The target is a DUF7455 domain-containing protein from Actinomycetes, possibly just one domain of it: MTGTLTPTKPLTALDRCDRCGAQAYLRAILPSGGELLFCAHHGRQHAAALRARGAEIRDESARLIESPSVSRGR

The starting antibody Fv, numbered sequentially along each chain: VH: QVQLLESGGKLVKPGGSLRLSCAASGFTFSNYIMIWIRQAPGKGLEWISYISEDGSDKIYADSLMGRFTISRDNAKNSLYLQMNSLRTEDTAVYYCARDGDDENDIGVSRGGLSHWGQGTLVTVSS VL: DIVMTQSPLSLPVTPGEPASISCRSSQSLENSNGKIRLEWYLQKPGQSPQLLIYLASNRFSGVPDRFSGSGSGTDFTLKISRVEAEDAGVYYCMQTFAQPWTFGGGTKVEIK

All structures and binding outcomes here are computed predictions, not laboratory measurements.

## Variant 1: light-chain 31 and 35

Light-chain Asn31Glu + Lys35Asn makes the modelled interaction much weaker. Asn31 originally hydrogen-bonds to the target's Asp18 and Arg16 backbone, while Lys35 only grazes the surface. The variant has no reliable placement, so its contacts are unknown. Adding an acid and removing a base near target Asp18 plausibly causes repulsion.

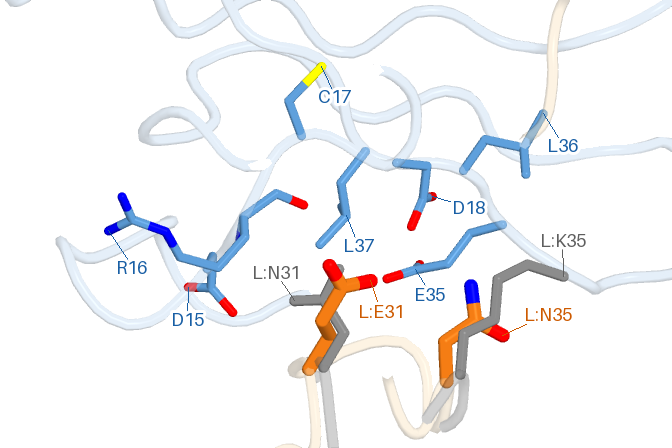
Light-chain Asn31Glu + Lys35Asn near target Arg16, Asp18 and Glu35, with old side chains gray, new ones orange and target residues blue. These views use one predicted model apiece and draw its polar contacts as dashes; the text follows the consensus of the predictions, so the two can differ.

## Variant 2: heavy-chain 56 and 110

Heavy-chain Ser56Ile + Arg110Tyr leaves predicted binding about level. Position 56 offers little contact either way, and Tyr110 only brushes target Arg19, where the arginine rested. Light-chain Arg37 loses its salt bridge to target Asp18 while heavy-chain Asp99 gains one to Arg19, perhaps an even trade.

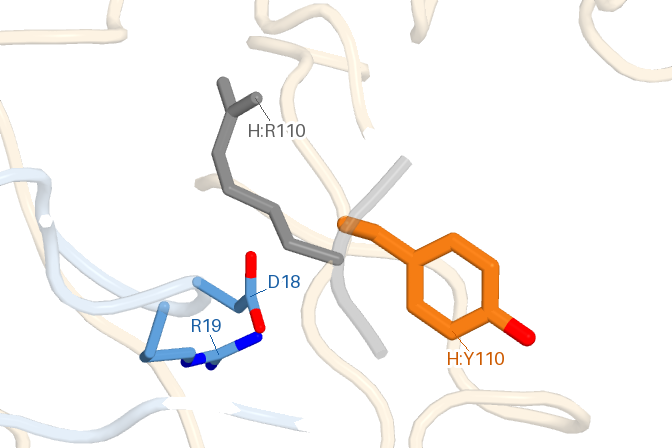
Heavy-chain Arg110Tyr beside target Asp18 and Arg19.

## Variant 3: heavy-chain 57 and light-chain 31

For heavy-chain Asp57Tyr + light-chain Asn31Lys, the predicted effect is strongly negative. Again, no dependable arrangement emerges. Asp57 makes little contact, so suspicion falls on losing Asn31's hydrogen bonds. Both charges have now fared badly there, suggesting a need for the small neutral amide, although neither swap is tested alone.

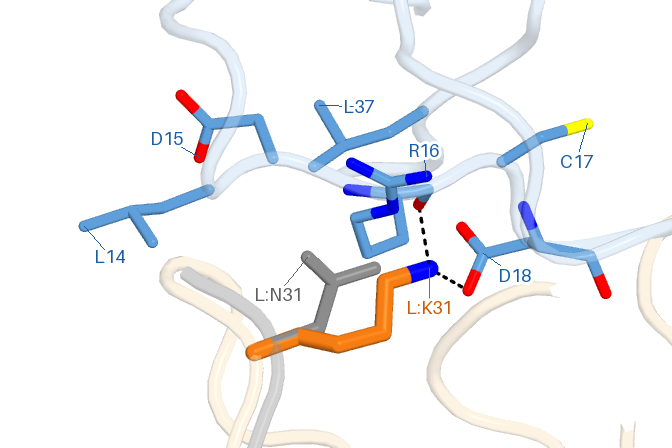
Light-chain Asn31Lys near target Asp15, Arg16 and Asp18.

## Variant 4: heavy-chain 57 and 101

With heavy-chain Asp57Arg + Asp101Asn, the modelled interaction holds steady. Arg57 stays peripheral, skimming target Ala22, Cys39 and His41. Asn101 gives up the salt bridge to target Arg19, but heavy-chain Asp99 forms one instead, which may compensate.

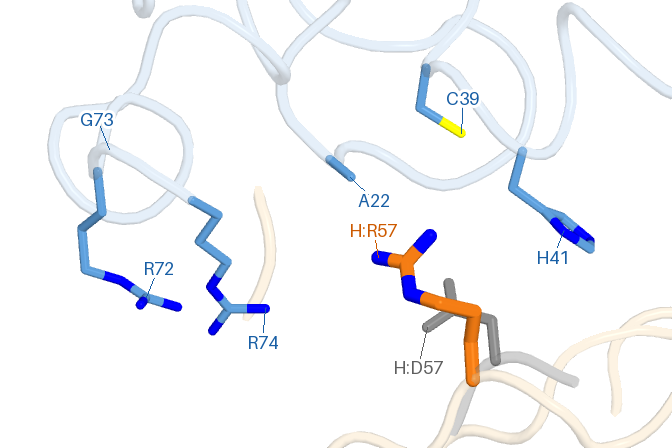
Heavy-chain Asp57Arg near target Ala22, Cys39 and His41.

## Variant 5: light-chain 97 and 99

Light-chain Phe97Pro + Gln99Leu has a negative predicted effect. Proline largely gives up phenylalanine's contact with target Arg16. Leu99 still meets target Gly21, but glutamine's hydrogen bonds to the Cys20 and Gly21 backbone disappear. Leucine's side chain cannot hydrogen-bond, and proline may also reshape the loop.

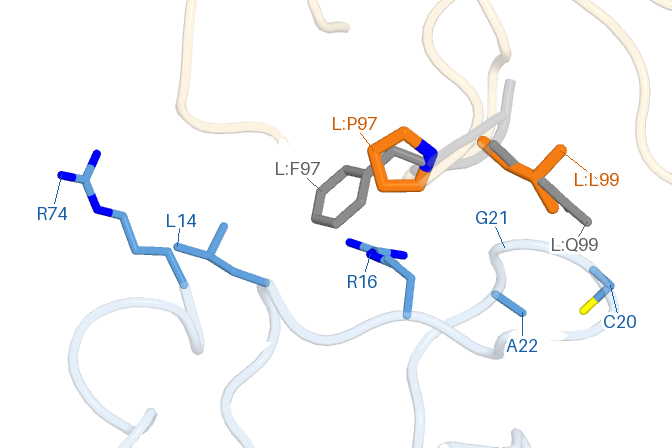
Light-chain Phe97Pro + Gln99Leu beside target Arg16, Cys20 and Gly21.

## Variant 6: light-chain 33 and 98

The modelled interaction weakens with light-chain Asn33Phe + Ala98Val. Valine lies against target Arg16 as alanine does. Phe33 reaches target Lys9, Leu11, Asp15 and Arg27, but sacrifices asparagine's hydrogen bonds to Asp18 and the Glu35 backbone. Broader contact seems a poor substitute for those polar links.

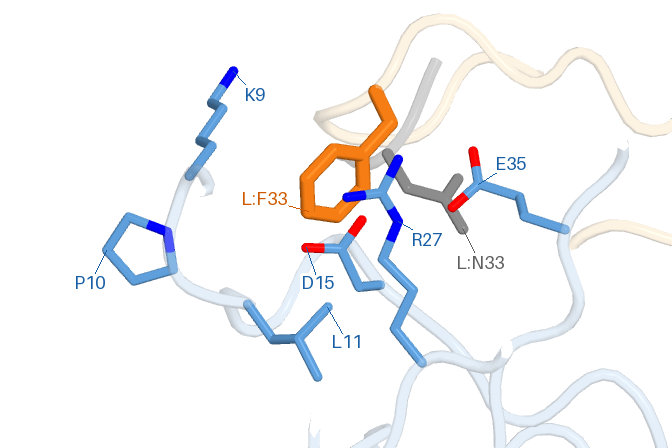
Light-chain Asn33Phe near target Leu11, Asp15, Arg27 and Glu35, with the old binder laid onto the new pose.

## Variant 7: heavy-chain 109 and light-chain 101

Heavy-chain Ser109Ala + light-chain Trp101Phe has a positive predicted effect and becomes the incumbent, the design that further swaps build on. Phe101 still leans on target Cys20, though without tryptophan's hydrogen bond. Where Ser109 makes only glancing contact, Ala109 hydrogen-bonds through its backbone to target Arg19. Heavy-chain Gly100 does likewise, and Asp99 adds a salt bridge. The smaller side chains may let the heavy-chain loop settle around Arg19, but their contributions cannot be separated.

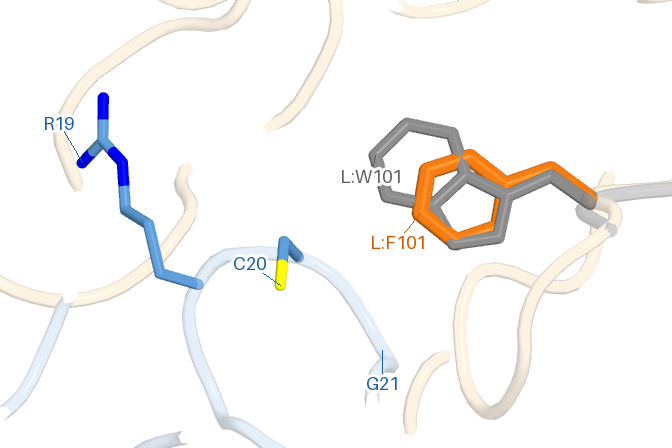
Light-chain Trp101Phe beside target Arg19, Cys20 and Gly21.

## Variant 8: heavy-chain 106 and 108

Heavy-chain Ile106Gly + Val108Leu is neutral in the prediction. Glycine surrenders isoleucine's contacts with target Leu36 and most of its hold on Arg53. Leu108 trades valine's contact with target Phe38 for Leu36 and Leu50, and adds a backbone hydrogen bond to His46. The larger hydrophobe may cover for its shrunken neighbour.

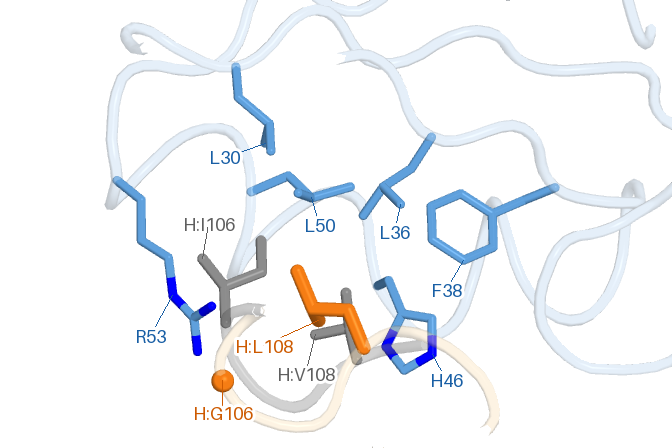
Heavy-chain Ile106Gly + Val108Leu among target Leu36, Phe38, His46, Leu50 and Arg53.

## Variant 9: heavy-chain 56 and light-chain 98

Predicted binding is essentially unchanged by heavy-chain Ser56Asp + light-chain Ala98Ser. Asp56 finds no lasting partner, and Ser98, like alanine, only skims target Arg16 and Gly21. Both positions look peripheral.

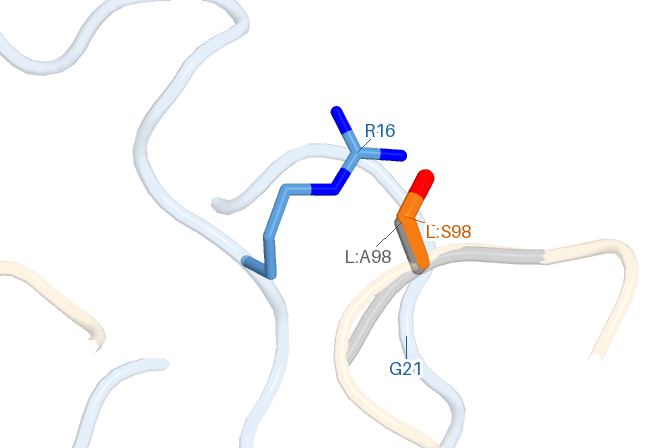
Light-chain Ala98Ser near target Arg16 and Gly21.

## Variant 10: heavy-chain 106 and 108 again

Heavy-chain Ile106Met + Val108Asp weakens the modelled interaction. Met106 shifts from target Leu36 and Arg53 to Arg19 and His46, while Asp108 loses valine's contacts with Phe38 and His46. Several of the loop's bonds to Arg19 also go. A charged group probably suits this largely hydrophobic patch poorly.

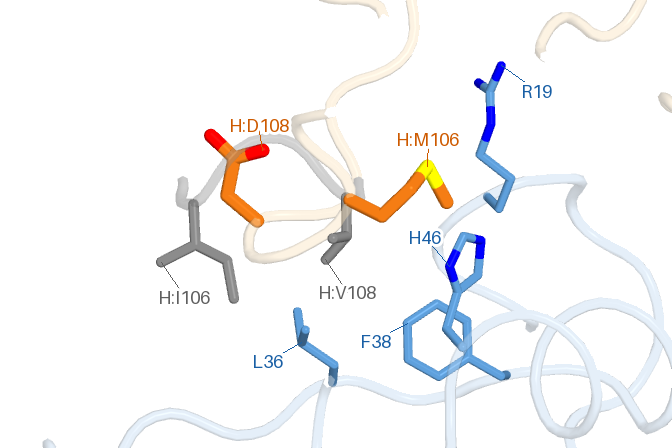
Heavy-chain Ile106Met + Val108Asp near target Arg19, Leu36, Phe38 and His46, with the old binder laid onto the new pose.

## Variant 11: heavy-chain 50 and 110

Heavy-chain Tyr50His + Arg110Trp makes no clear predicted difference. His50 loosens the contact with target Cys20, but heavy-chain Ile33 picks it up. Trp110 rests on target Asp18 and Leu36, replacing arginine's Arg19 contact and backbone bond to Asp18. Gains and losses appear to balance.

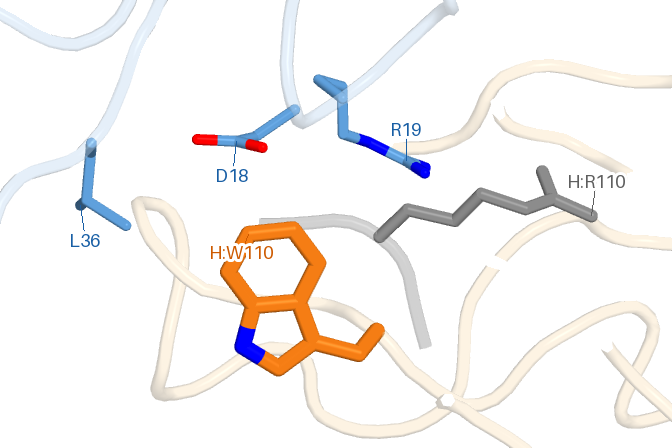
Heavy-chain Arg110Trp beside target Asp18, Arg19 and Leu36.

## Variant 12: heavy-chain 54 and 109

The predicted effect of heavy-chain Asp54Glu + Ala109Ile is negative. The longer Glu54 gains a hydrogen bond to target His41, but heavy-chain Glu53 loses its own. Ile109 presses against target Asp18 and Leu36 and drops the backbone bond to Arg19. Its branched bulk may displace the loop.

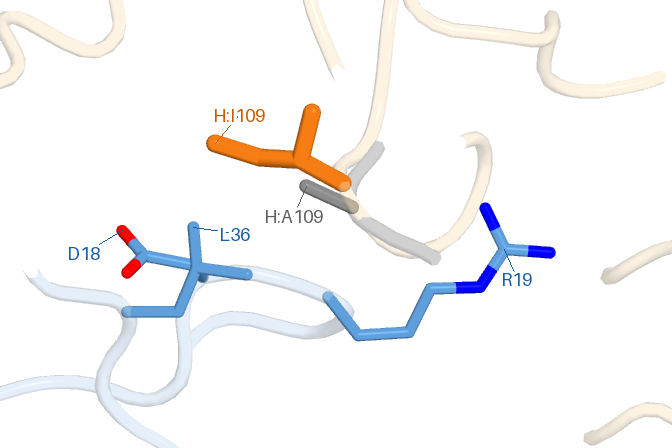
Heavy-chain Ala109Ile beside target Asp18, Arg19 and Leu36.

## Variant 13: heavy-chain 101 and 110

With heavy-chain Asp101Pro + Arg110Tyr, the modelled interaction gets weaker. Tyr110 preserves arginine's contacts, while Pro101 loses the salt bridge to target Arg19 and makes no stable contact. Since the variant with Asn101 tolerates losing that bridge, proline's rigid backbone is the likelier problem. Light-chain Arg37's salt bridge to target Asp18 also breaks.

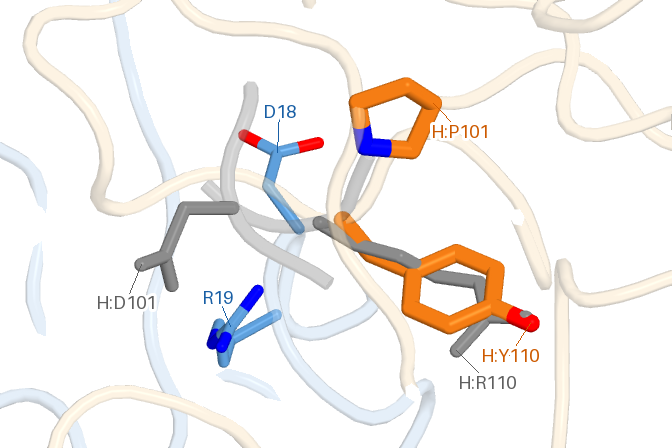
Heavy-chain Asp101Pro + Arg110Tyr beside target Asp18 and Arg19.

## Variant 14: heavy-chain 52 and light-chain 33

Heavy-chain Ser52Gly + light-chain Asn33Trp comes out negative in the prediction. Glycine loses a faint contact with target His41. Trp33 lies across target Leu30, Glu35 and Leu36 but, like Phe33 earlier, forfeits the hydrogen bonds to Asp18 and Glu35. This site seems to favor a small polar residue over a ring.

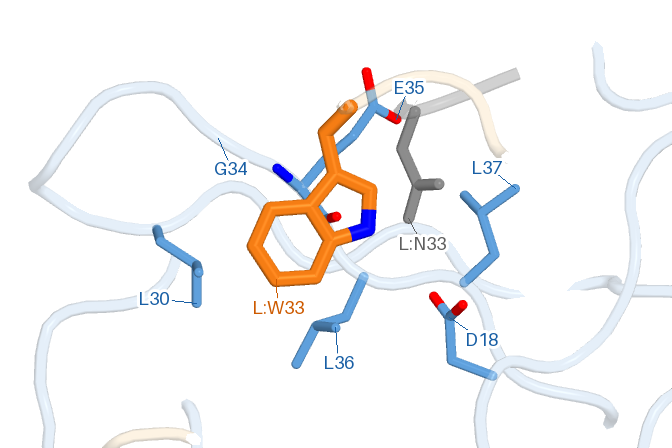
Light-chain Asn33Trp near target Asp18, Leu30, Glu35 and Leu36.

## Variant 15: heavy-chain 53 and 110

Heavy-chain Glu53Gln + Arg110Tyr leaves the modelled interaction far weaker. Gln53 bonds to target His42 and Gln45 instead of His41 and His42, Tyr110 keeps arginine's contacts, and heavy-chain Asp101 loses its bridge to target Arg19. Tyr110 is tolerated in variant 2, hinting that Glu53's charge matters, but these modest contact changes do not explain so large a drop.

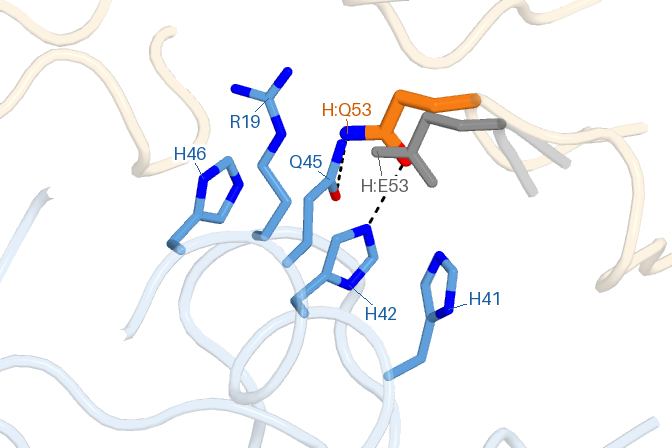
Heavy-chain Glu53Gln near target His41, His42 and Gln45.

## Variant 16: heavy-chain 101 and light-chain 98

Heavy-chain Asp101Leu + light-chain Ala98Ser strengthens the modelled interaction and becomes the incumbent. Leu101 replaces the salt bridge with nonpolar contact against target Arg19, whose side chain has a long hydrocarbon stretch. Heavy-chain Asp99 still pairs with that charge and gains a backbone bond to Arg19, while Ala109 loses its own. Ser98 remains marginal, as in variant 9, so leucine is the likelier contributor, though it is never tested alone.

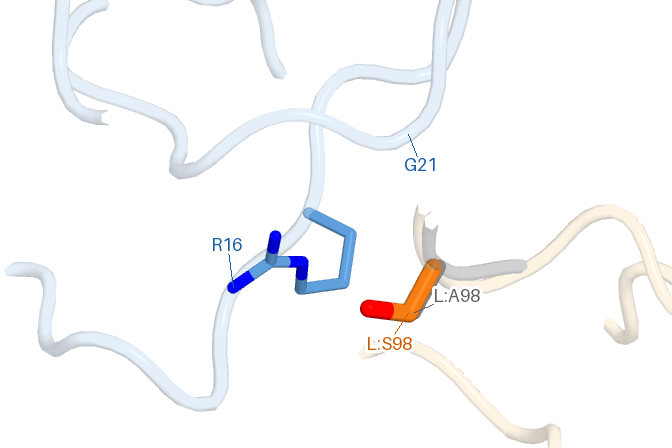
Light-chain Ala98Ser near target Arg16 and Gly21.

## Variant 17: heavy-chain 50 and 99

For heavy-chain Tyr50Thr + Asp99Thr, the predicted effect is negative. Neither threonine keeps a stable contact, removing Tyr50's hold on target Cys20 and Asp99's salt bridge and backbone bond to Arg19. Heavy-chain Leu101 also slips off Arg19. With position 101 already neutral, losing Asp99 probably leaves that charge poorly matched.

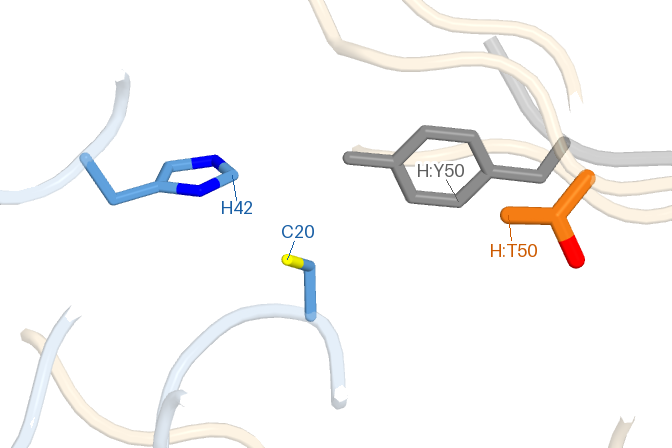
Heavy-chain Tyr50Thr near target Cys20 and His42.

## What this target wants

Variant 16 is the overall best, carrying heavy-chain Asp101Leu + Ser109Ala and light-chain Ala98Ser + Trp101Phe. Its predicted binding is far stronger than the starting design's, with moderate confidence in the modelled interface.

The final sequences: VH: QVQLLESGGKLVKPGGSLRLSCAASGFTFSNYIMIWIRQAPGKGLEWISYISEDGSDKIYADSLMGRFTISRDNAKNSLYLQMNSLRTEDTAVYYCARDGLDENDIGVARGGLSHWGQGTLVTVSS VL: DIVMTQSPLSLPVTPGEPASISCRSSQSLENSNGKIRLEWYLQKPGQSPQLLIYLASNRFSGVPDRFSGSGSGTDFTLKISRVEAEDAGVYYCMQTFSQPFTFGGGTKVEIK

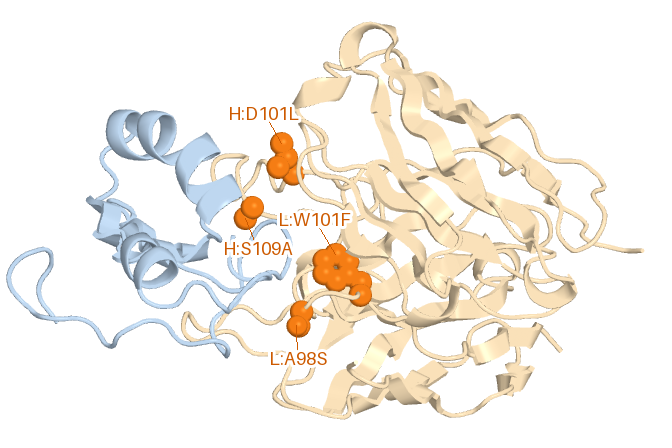
The final complex, with the target pale blue, the binder pale orange and side chains that differ from the start as orange spheres.

The predictions favor surrounding target Arg19 with an acid at heavy-chain 99 and nonpolar contact from heavy-chain Ile33 and Leu101, while keeping heavy-chain 109 small. At target Asp18 and its neighbours, they favor the hydrogen bonds of light-chain Asn31 and Asn33 and the charge of light-chain Arg37.

Target Cys20 suits the rings of heavy-chain Tyr50 and light-chain Phe101, with light-chain Gln99 bonding to its backbone and Phe97 covering nearby target Arg16. The patch around target Leu36, Phe38 and His46 favors hydrophobic bulk from heavy-chain 106 and 108, and target His42 and Gln45 pair with heavy-chain Glu53, best left acidic.

Because the swaps come in pairs, the warnings are inferences. The predictions disfavor charge at light-chain 31, aromatics at light-chain 33, stripping light-chain Phe97 and Gln99 of their contacts, and proline at 101, aspartate at 108 or bulk at 109 in the heavy chain.